# Shaping a minibinder against a Synechococcales acetyltransferase

The target is an acetyltransferase from Synechococcales, possibly a single domain of it.

Target sequence: MSDGTTARADTSAINASDPSRQELEESIDQLAAYRDRLVKDVIGMGQRLKLPQKQVEFTLAQHPELQKIEAILAQLEAQKSEQI

Starting minibinder: MLSEEEILRRLREIMEEGVKELPPDFGYFIAVDANYENPDEPKFYGTLLLEPKPSGRIVGIVNIVLDPSEEIDEEIFERVRRRVRRIIRRALQ

Structure prediction before any mutation:
């Protein structure tokens, strides 16, 4: 076993500007969990206020932070798909 | 011992301090959250995404998970700060 010689260090040749697949996956998981809690909060408020389901669905569709998170999740998924 | 509000505030503050190094046209997204509804393990989350153009390609990610059952102290926050700084500086190279 030749510990003093490495024929190649190919793992150092990475596109440094892009996040790794693992970083993308972790961010997707964390943001999806955050989105789910926000959705649960909106639904819970609707149940407490006895709002019609269509009104709750409209509120979710118009929620600015949820729209931003969904756009970010879509972007993260797209970048993850680029990396196999 | 720090409260939930203080821990989440500290995480956001560290990320907001870090992004001050970014140029004006360099976008970012920061989210912090606490999940006590998970019956198995409550967690504190922090996410920083670096998004240099409004069209939104993500070029840097910091994902932080802190366990409130552990002691969360200044050493942990300093470790988060170093990681945030490292990722931001790498994205600027």
């Amino acid at each position: 076993m030749s510990d003093g010689t490495t024929a190649r260090a190919d793992t150092s040749a990475i596109n440094a500007s892009d996040p790794s697949r693992q970083e993308l996956e972790e961010s997707i998981d964390q943001l999806a969990a955050y989105r789910d809690r926000l959705v649960k909060d909106v639904i819970g408020m609707g149940q407490r206020l006895k709002l019609p389901q269509k009104q709750v669905e409209f509120t979710l569709a118009q929620h600015p932070e949820l729209q931003k998170i969904e756009a970010i999740l879509a972007q993260l998924e797209a970048q993850k798909s680029e990396q196999i | 011992m720090l409260s939930e509000e203080e821990i989440l505030r500290r995480l956001r503050e560290i990320m907001e301090e870090g992004v001050k190094e970014l140029p004006p046209d360099f976008g970012y997204f920061i989210a912090v959250d606490a999940n006590y509804e998970n019956p198995d393990e409550p967690k504190f989350y922090g996410t920083l995404l670096l998004e240099p153009k409004p069209s939104g390609r993500i070029v840097g990610i910091v994902n932080i998970v802190l366990d409130p059952s552990e002691e969360i102290d200044e050493e942990i926050f300093e470790r988060v700060r170093r990681r945030v700084r490292r990722i931001i500086r790498r994205a600027l190279q």

Every structure and outcome described here is a computational prediction, not a measurement.

## The binder's sheet and its flanking loops

What happens when the binder gives up two charges through D33I and R57N? The pair is predicted to be harmful. On the first strand, I33 still lies against target Y34 and R37 but cannot form the aspartate's salt bridge to R37. In a loop, N57 hydrogen-bonds to target Q75, whereas the arginine pairs with target D18 and E82. Lost charge pairing is the likely cost, though either mutation could be responsible. The starting design remains the running best.

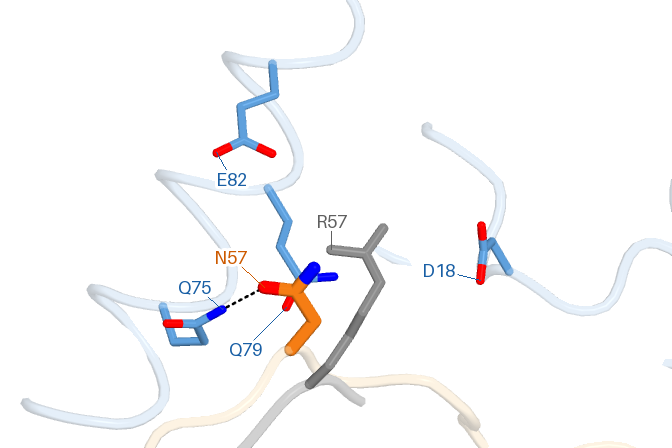
Binder R57N near target D18, Q75, Q79 and E82, with the old side chain gray, the new one orange and target residues blue. Only one of the repeated predictions is pictured each time, with dashes for its possible hydrogen bonds; the description keeps to bonds found in a majority of the models.

Suppose the binder gains two charges, with N35D and V65K? This mutant is predicted to be helpful and becomes the running best. N35 already rests against target R37, and the similarly sized aspartate adds a salt bridge. Binder G46 also gains a backbone hydrogen bond to target Q30. V65 only grazes Q30 and K65 has no lasting contact, so D35 is the more plausible contributor.

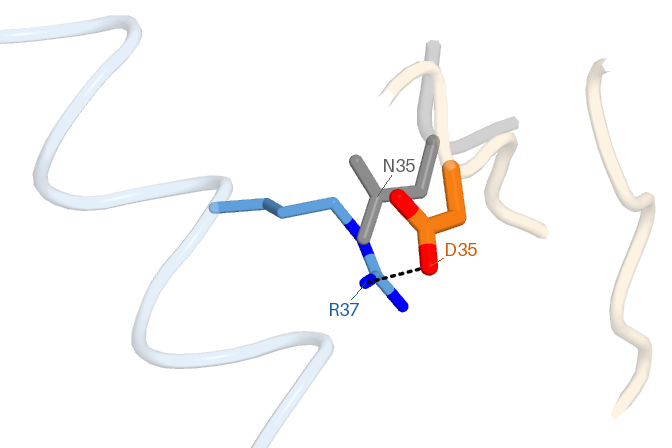
Binder N35D beside target R37.

How does the binder respond to Y45F, I64V and L92V? The prediction is that they are harmless, with no gain, and they are not kept. F45 leans on target Q30 as the tyrosine does, suggesting that the hydroxyl is dispensable. Position 64 only brushes Q30 with either side chain, and position 92 makes no stable contact.

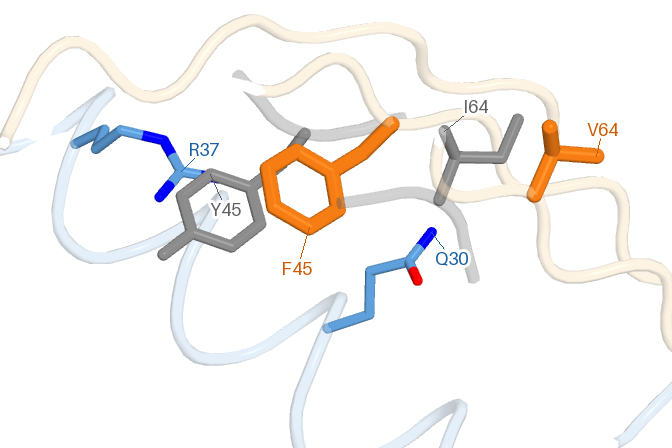
Binder Y45F and I64V with target Q30 and R37.

What if I64V and L92V come with K65A instead? This combination is predicted to be harmless too, leaving the running best unchanged. Neither lysine nor alanine at 65 holds on to the target, while binder Y45 picks up contact with target R37, and binder N63 with target Q30. The lysine appears expendable, which supports D35 as the source of the earlier gain.

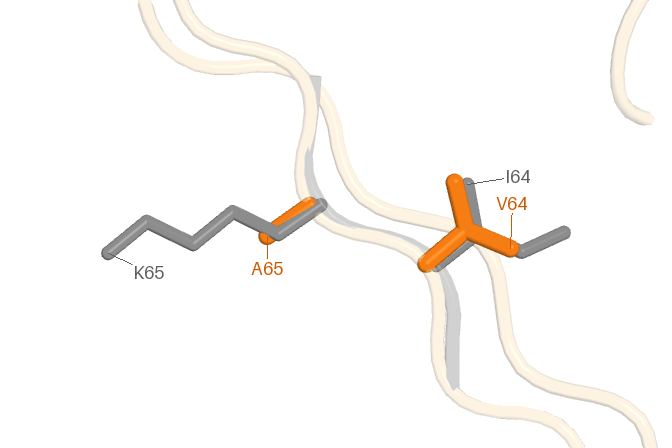
Binder K65A and I64V, with no target residue near enough to draw.

Do A34S and G56R make a difference? They are predicted to be neutral and are left behind. S34 makes a backbone hydrogen bond to target R37, which the alanine merely skims. R56, despite its length, only brushes target Q75 and Q79, much as the glycine brushes Q75. An extra hydrogen bond does not automatically improve a design.

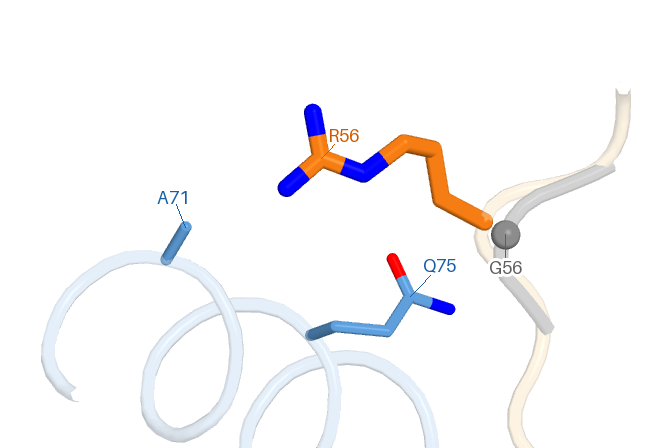
Binder G56R near target A71 and Q75.

What about A34Y, Y45H and I61K, one on each strand? Together they are predicted to be very harmful. I61 nestles among target P19, E23, L24 and S27. Of these, lysine keeps only E23, adding a salt bridge to target E26. H45 loosens the contact with target Q30, and Y34 stays marginal. The binder shifts, its R90 leaving target A16 and its E37 pairing with target K40. The new charge pairs apparently cannot make up for the lost packing.

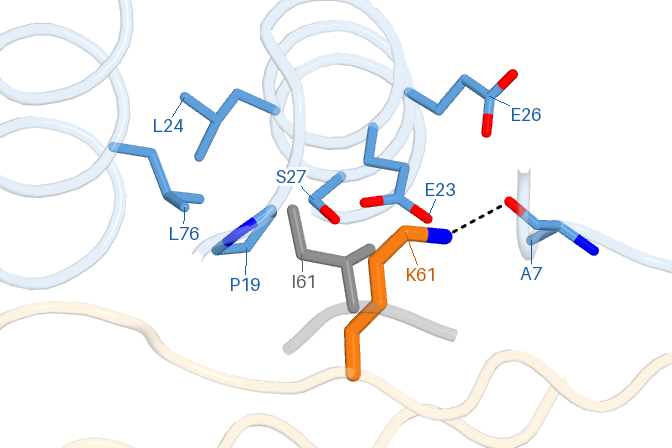
Binder I61K among target residues including P19, E23, L24, E26 and S27.

What do M15F, in the binder's first helix, and Y36R, in a loop, bring? They are predicted to be helpful, and both join the running best. Neither position has a lasting contact with the target before or after, so the contacts do not explain the gain.

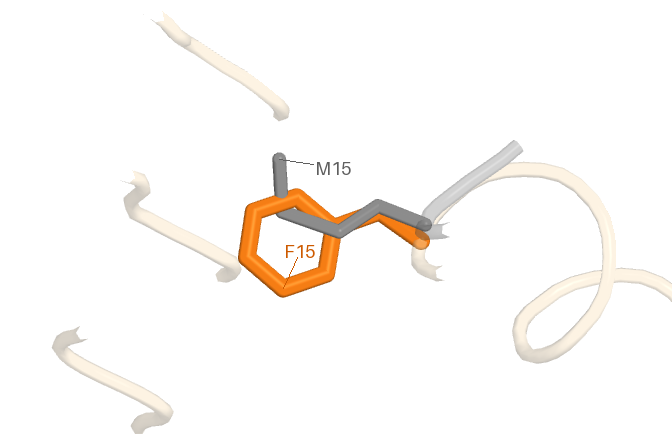
Binder M15F, with no target residue close enough to show.

How does I61K fare when its partner is R90D? The mutant is predicted to be harmful. K61 again trades the fit against target P19, L24 and S27 for a salt bridge to E26. D90 loses the arginine's contact with target A16, including a hydrogen bond to its backbone. Both mutants carrying K61 fall behind, suggesting that this patch prefers a branched hydrophobic side chain, although neither isolates the mutation.

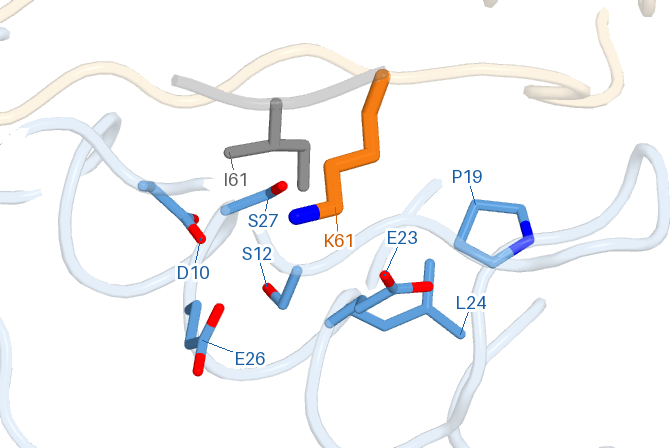
Binder I61K with nearby target residues including P19, E23, L24, E26 and S27.

And if two binder isoleucines are shortened, through I7V and I64V? The trimming is predicted to be harmless, but is not carried forward. Position 7 does not engage the target, and position 64, which now hydrogen-bonds to target Q30 through the backbone, keeps that bond as valine. Binder R90 loses its hydrogen bond to target A16 at no evident cost, which points further toward K61 as the previous mutant's problem.

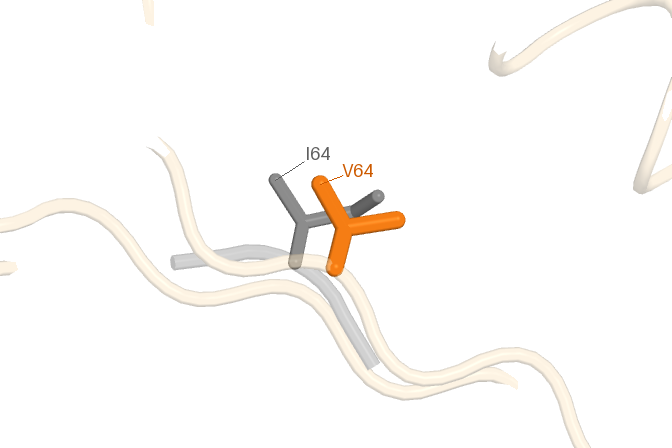
Binder I64V, with no target residue within drawing range.

## The binder face across the target's helices

Where do A34D, R57Q and I64H take the design? They are predicted to be strongly harmful. Q57 stays against target Q79 but gives up the salt bridges to D18 and E82. H64 loses the backbone hydrogen bond to target Q30, and D34 finds no stable partner. Binder G56 and I58 gain contacts with target Q75, evidently without compensating. As with R57N, removing a positive charge beside acidic residues is a plausible cause, but the other mutations may share the blame.

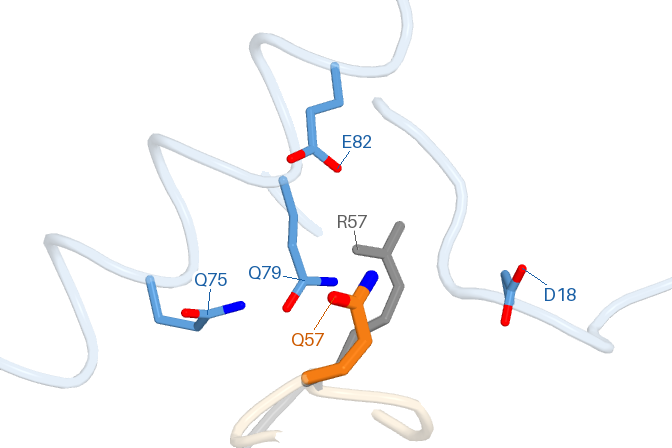
Binder R57Q with target D18, Q75, Q79 and E82.

What follows from T47I, L49K and V59R? The predicted effect is harmful. I47 replaces the threonine's hydrogen bond to target Q30 with packing against Q30, L31 and Y34. K49 hydrogen-bonds to target S27, and R59 forms a salt bridge with target D18. Yet L49 sits at the edge of target L31, I72 and L76, an oily setting for a lysine. That mismatch, or the missing bond to Q30, may outweigh the new contacts.

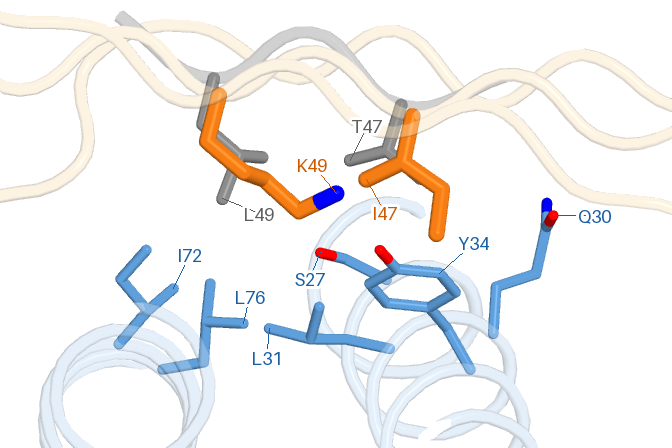
Binder T47I and L49K with target S27, Q30, L31, Y34, I72 and L76.

Suppose one aromatic ring goes and another arrives, with F29S and D33W? The exchange is predicted to be very harmful. F29 fits against target L31, K68 and I72, whereas the small, polar serine scarcely reaches the latter two. W33 lies against target Q30 and Y34, but neither it nor binder D35 now pairs with target R37. Hydrophobic packing and charge pairing are lost together, and both probably matter.

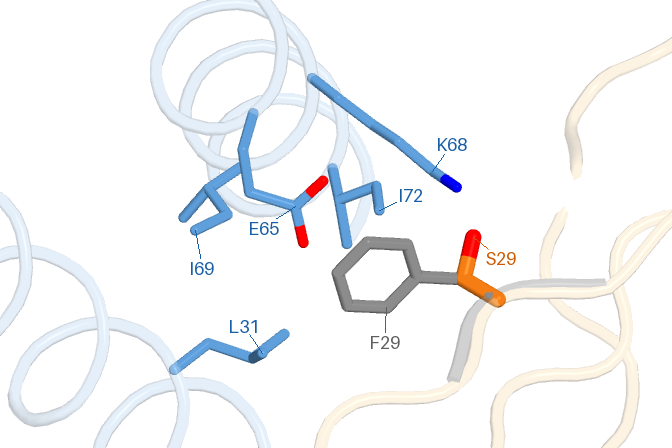
Binder F29S facing target L31, E65, K68, I69 and I72.

What becomes of the complex with F29G, D35P and L49M? This set is predicted to be severely harmful. No reliable bound arrangement emerges, so there are no new contacts to read. Chemically, glycine removes the ring at 29, while proline removes the charge facing target R37 and may distort the strand. L49M looks milder, but its share cannot be separated.

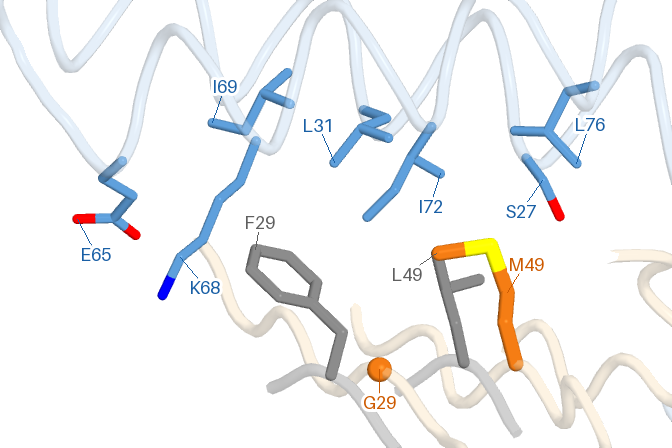
Binder L49M and F29G with target residues including S27, L31, K68, I72 and L76.

Does a pair of valines, A34V and I64V, change anything? The mutant is predicted to be harmless, and the running best stands. V34 skims target R37 as alanine does. V64 loses the backbone hydrogen bond to target Q30 this time, while binder R83 gains a salt bridge to target E23 and binder I58 settles against target Q79. These changes may be minor or may cancel out.

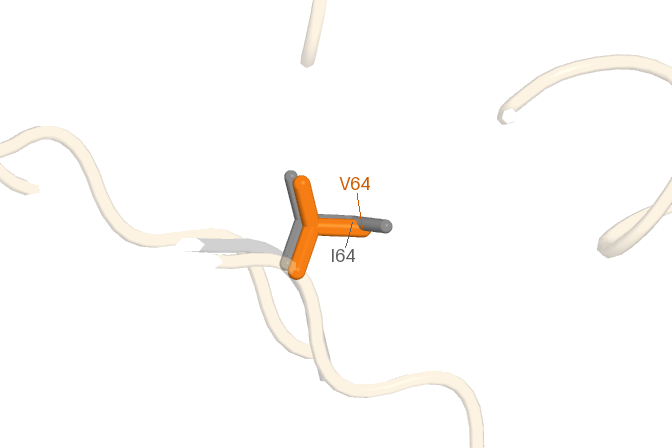
Binder I64V, without any target residue close enough to appear.

## The strands around target Q30 and Y34

What is the effect of E51S, N63L and D67K? The three are predicted to be helpful, and all enter the running best. N63 lies against target E26 and S27, and leucine extends that contact to Q30. Polar residues have carbon atoms too, and a nonpolar side chain may fit well along them. Positions 51 and 67 make no lasting contact, although their shift toward positive charge could suit this acidic target.

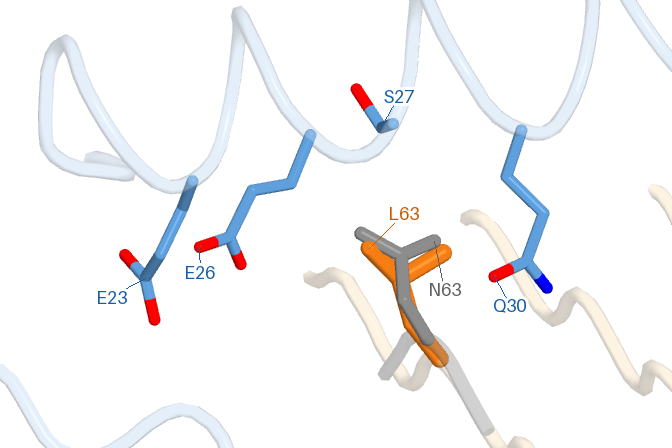
Binder N63L with target E23, E26, S27 and Q30.

What if L63N restores the asparagine, alongside E71G? That is predicted to be harmful. N63 hydrogen-bonds to the backbone of target E23 and still meets E26 and S27, but no longer rests on Q30. Position 71 has no stable contact either way. The reversal strengthens the case for leucine, though glycine could also affect the binder's loop.

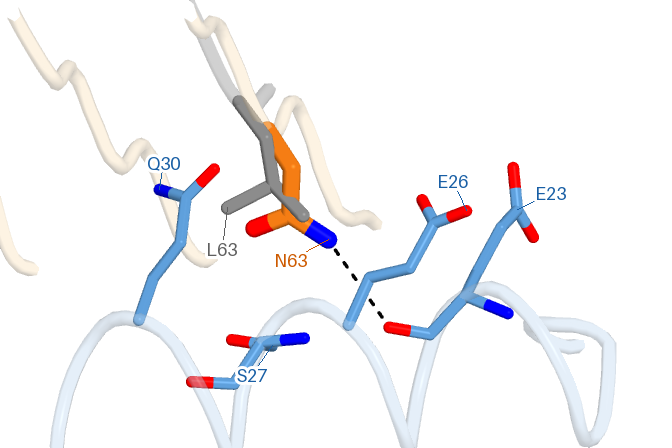
Binder L63N with target E23, E26, S27 and Q30.

How do D33Q, T47N and V59M play out? They are predicted to be highly harmful. Q33 keeps its contact with target Y34 but has no charge to pair with R37. N47 hydrogen-bonds to target S27 instead of Q30, and binder G46 loses its backbone bond to Q30 as well. M59 remains peripheral. The damage probably comes from the weakened contacts with R37 and Q30, since one polar side chain need not replace another in charge or reach.

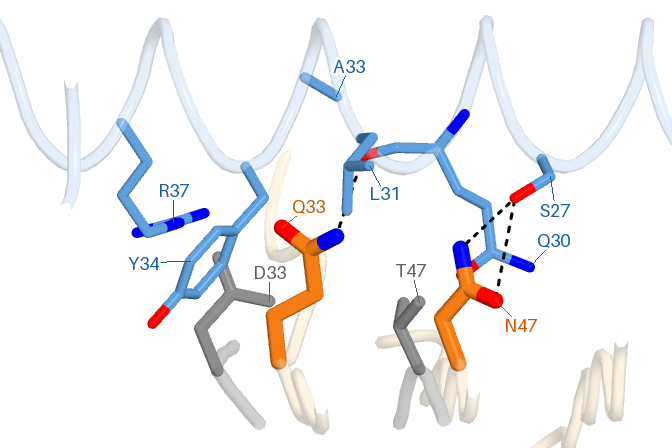
Binder D33Q and T47N with target residues including S27, Q30, Y34 and R37.

What should we expect from A31Y with Y45H? The prediction is a harmful change. Where A31 touches only target Y34, the tyrosine also reaches Q30 and L31 and hydrogen-bonds to the L31 backbone. Meanwhile H45 loses target R37, binder F29 loses target L31, and binder G46 and L63 lose their contacts with target Q30. The bulky ring may crowd its neighbors out of place, though histidine may also contribute.

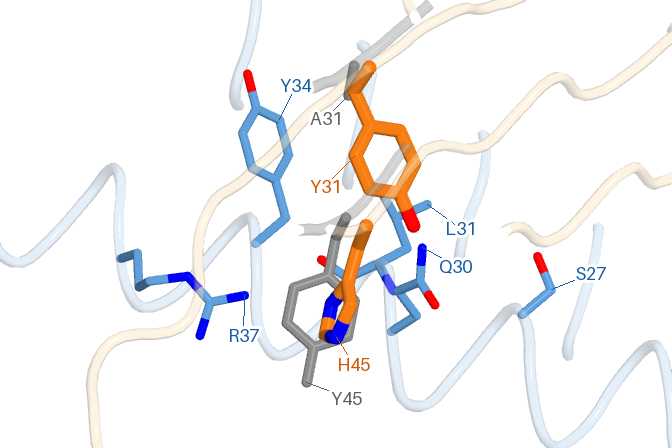
Binder A31Y and Y45H with target S27, Q30, L31, Y34 and R37.

And what of D33E together with K65V? These mutations are predicted to be harmful, so they are not kept. E33 retains both the contact with target Y34 and the salt bridge to R37, and position 65 just grazes target Q30 either way. The contacts do not explain the result. Glutamate's extra length may fit less comfortably, but a cost from valine cannot be excluded.

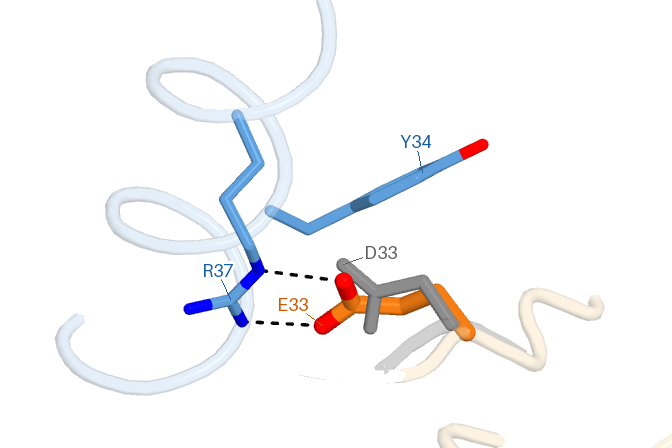
Binder D33E beside target Y34 and R37.

## The whole interface

The best design overall carries M15F, N35D, Y36R, E51S, N63L, V65K and D67K. It is predicted to be far better than the start, with a confidently modelled interface.

Final sequence: MLSEEEILRRLREIFEEGVKELPPDFGYFIAVDADRENPDEPKFYGTLLLSPKPSGRIVGIVLIKLKPSEEIDEEIFERVRRRVRRIIRRALQ

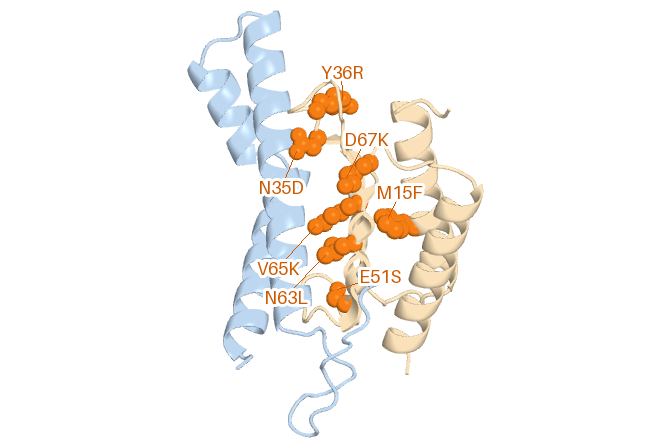
The final complex, with the target pale blue, the binder pale orange and side chains that differ from the start as orange spheres.

So what does this target want from a binder? The predictions favor hydrophobic side chains along its helices: an aromatic F29 against target L31, K68, I69 and I72, a branched I61 against P19, E23, L24 and S27, and L63 along E26, S27 and Q30. Binder I58 also meets target L76 and Q79, though no mutant tests it.

They favor matched charges as well, with aspartates at binder positions 33 and 35 facing target R37, and arginine at 57 reaching target E82. Around target Q30, the preferred arrangement has hydrogen bonds from binder T47 and the G46 backbone, with tyrosine or phenylalanine at 45. Nearby, a small binder A31 sits against target Y34.

Because the mutations come in groups, these preferences remain inferences. The predictions argue against shrinking binder position 29, enlarging 31, replacing D33 or T47, neutralizing R57, and placing histidine at 45 or lysine at 49 or 61. They also argue against gaining a new contact at the expense of the packing and charge pairs already in place.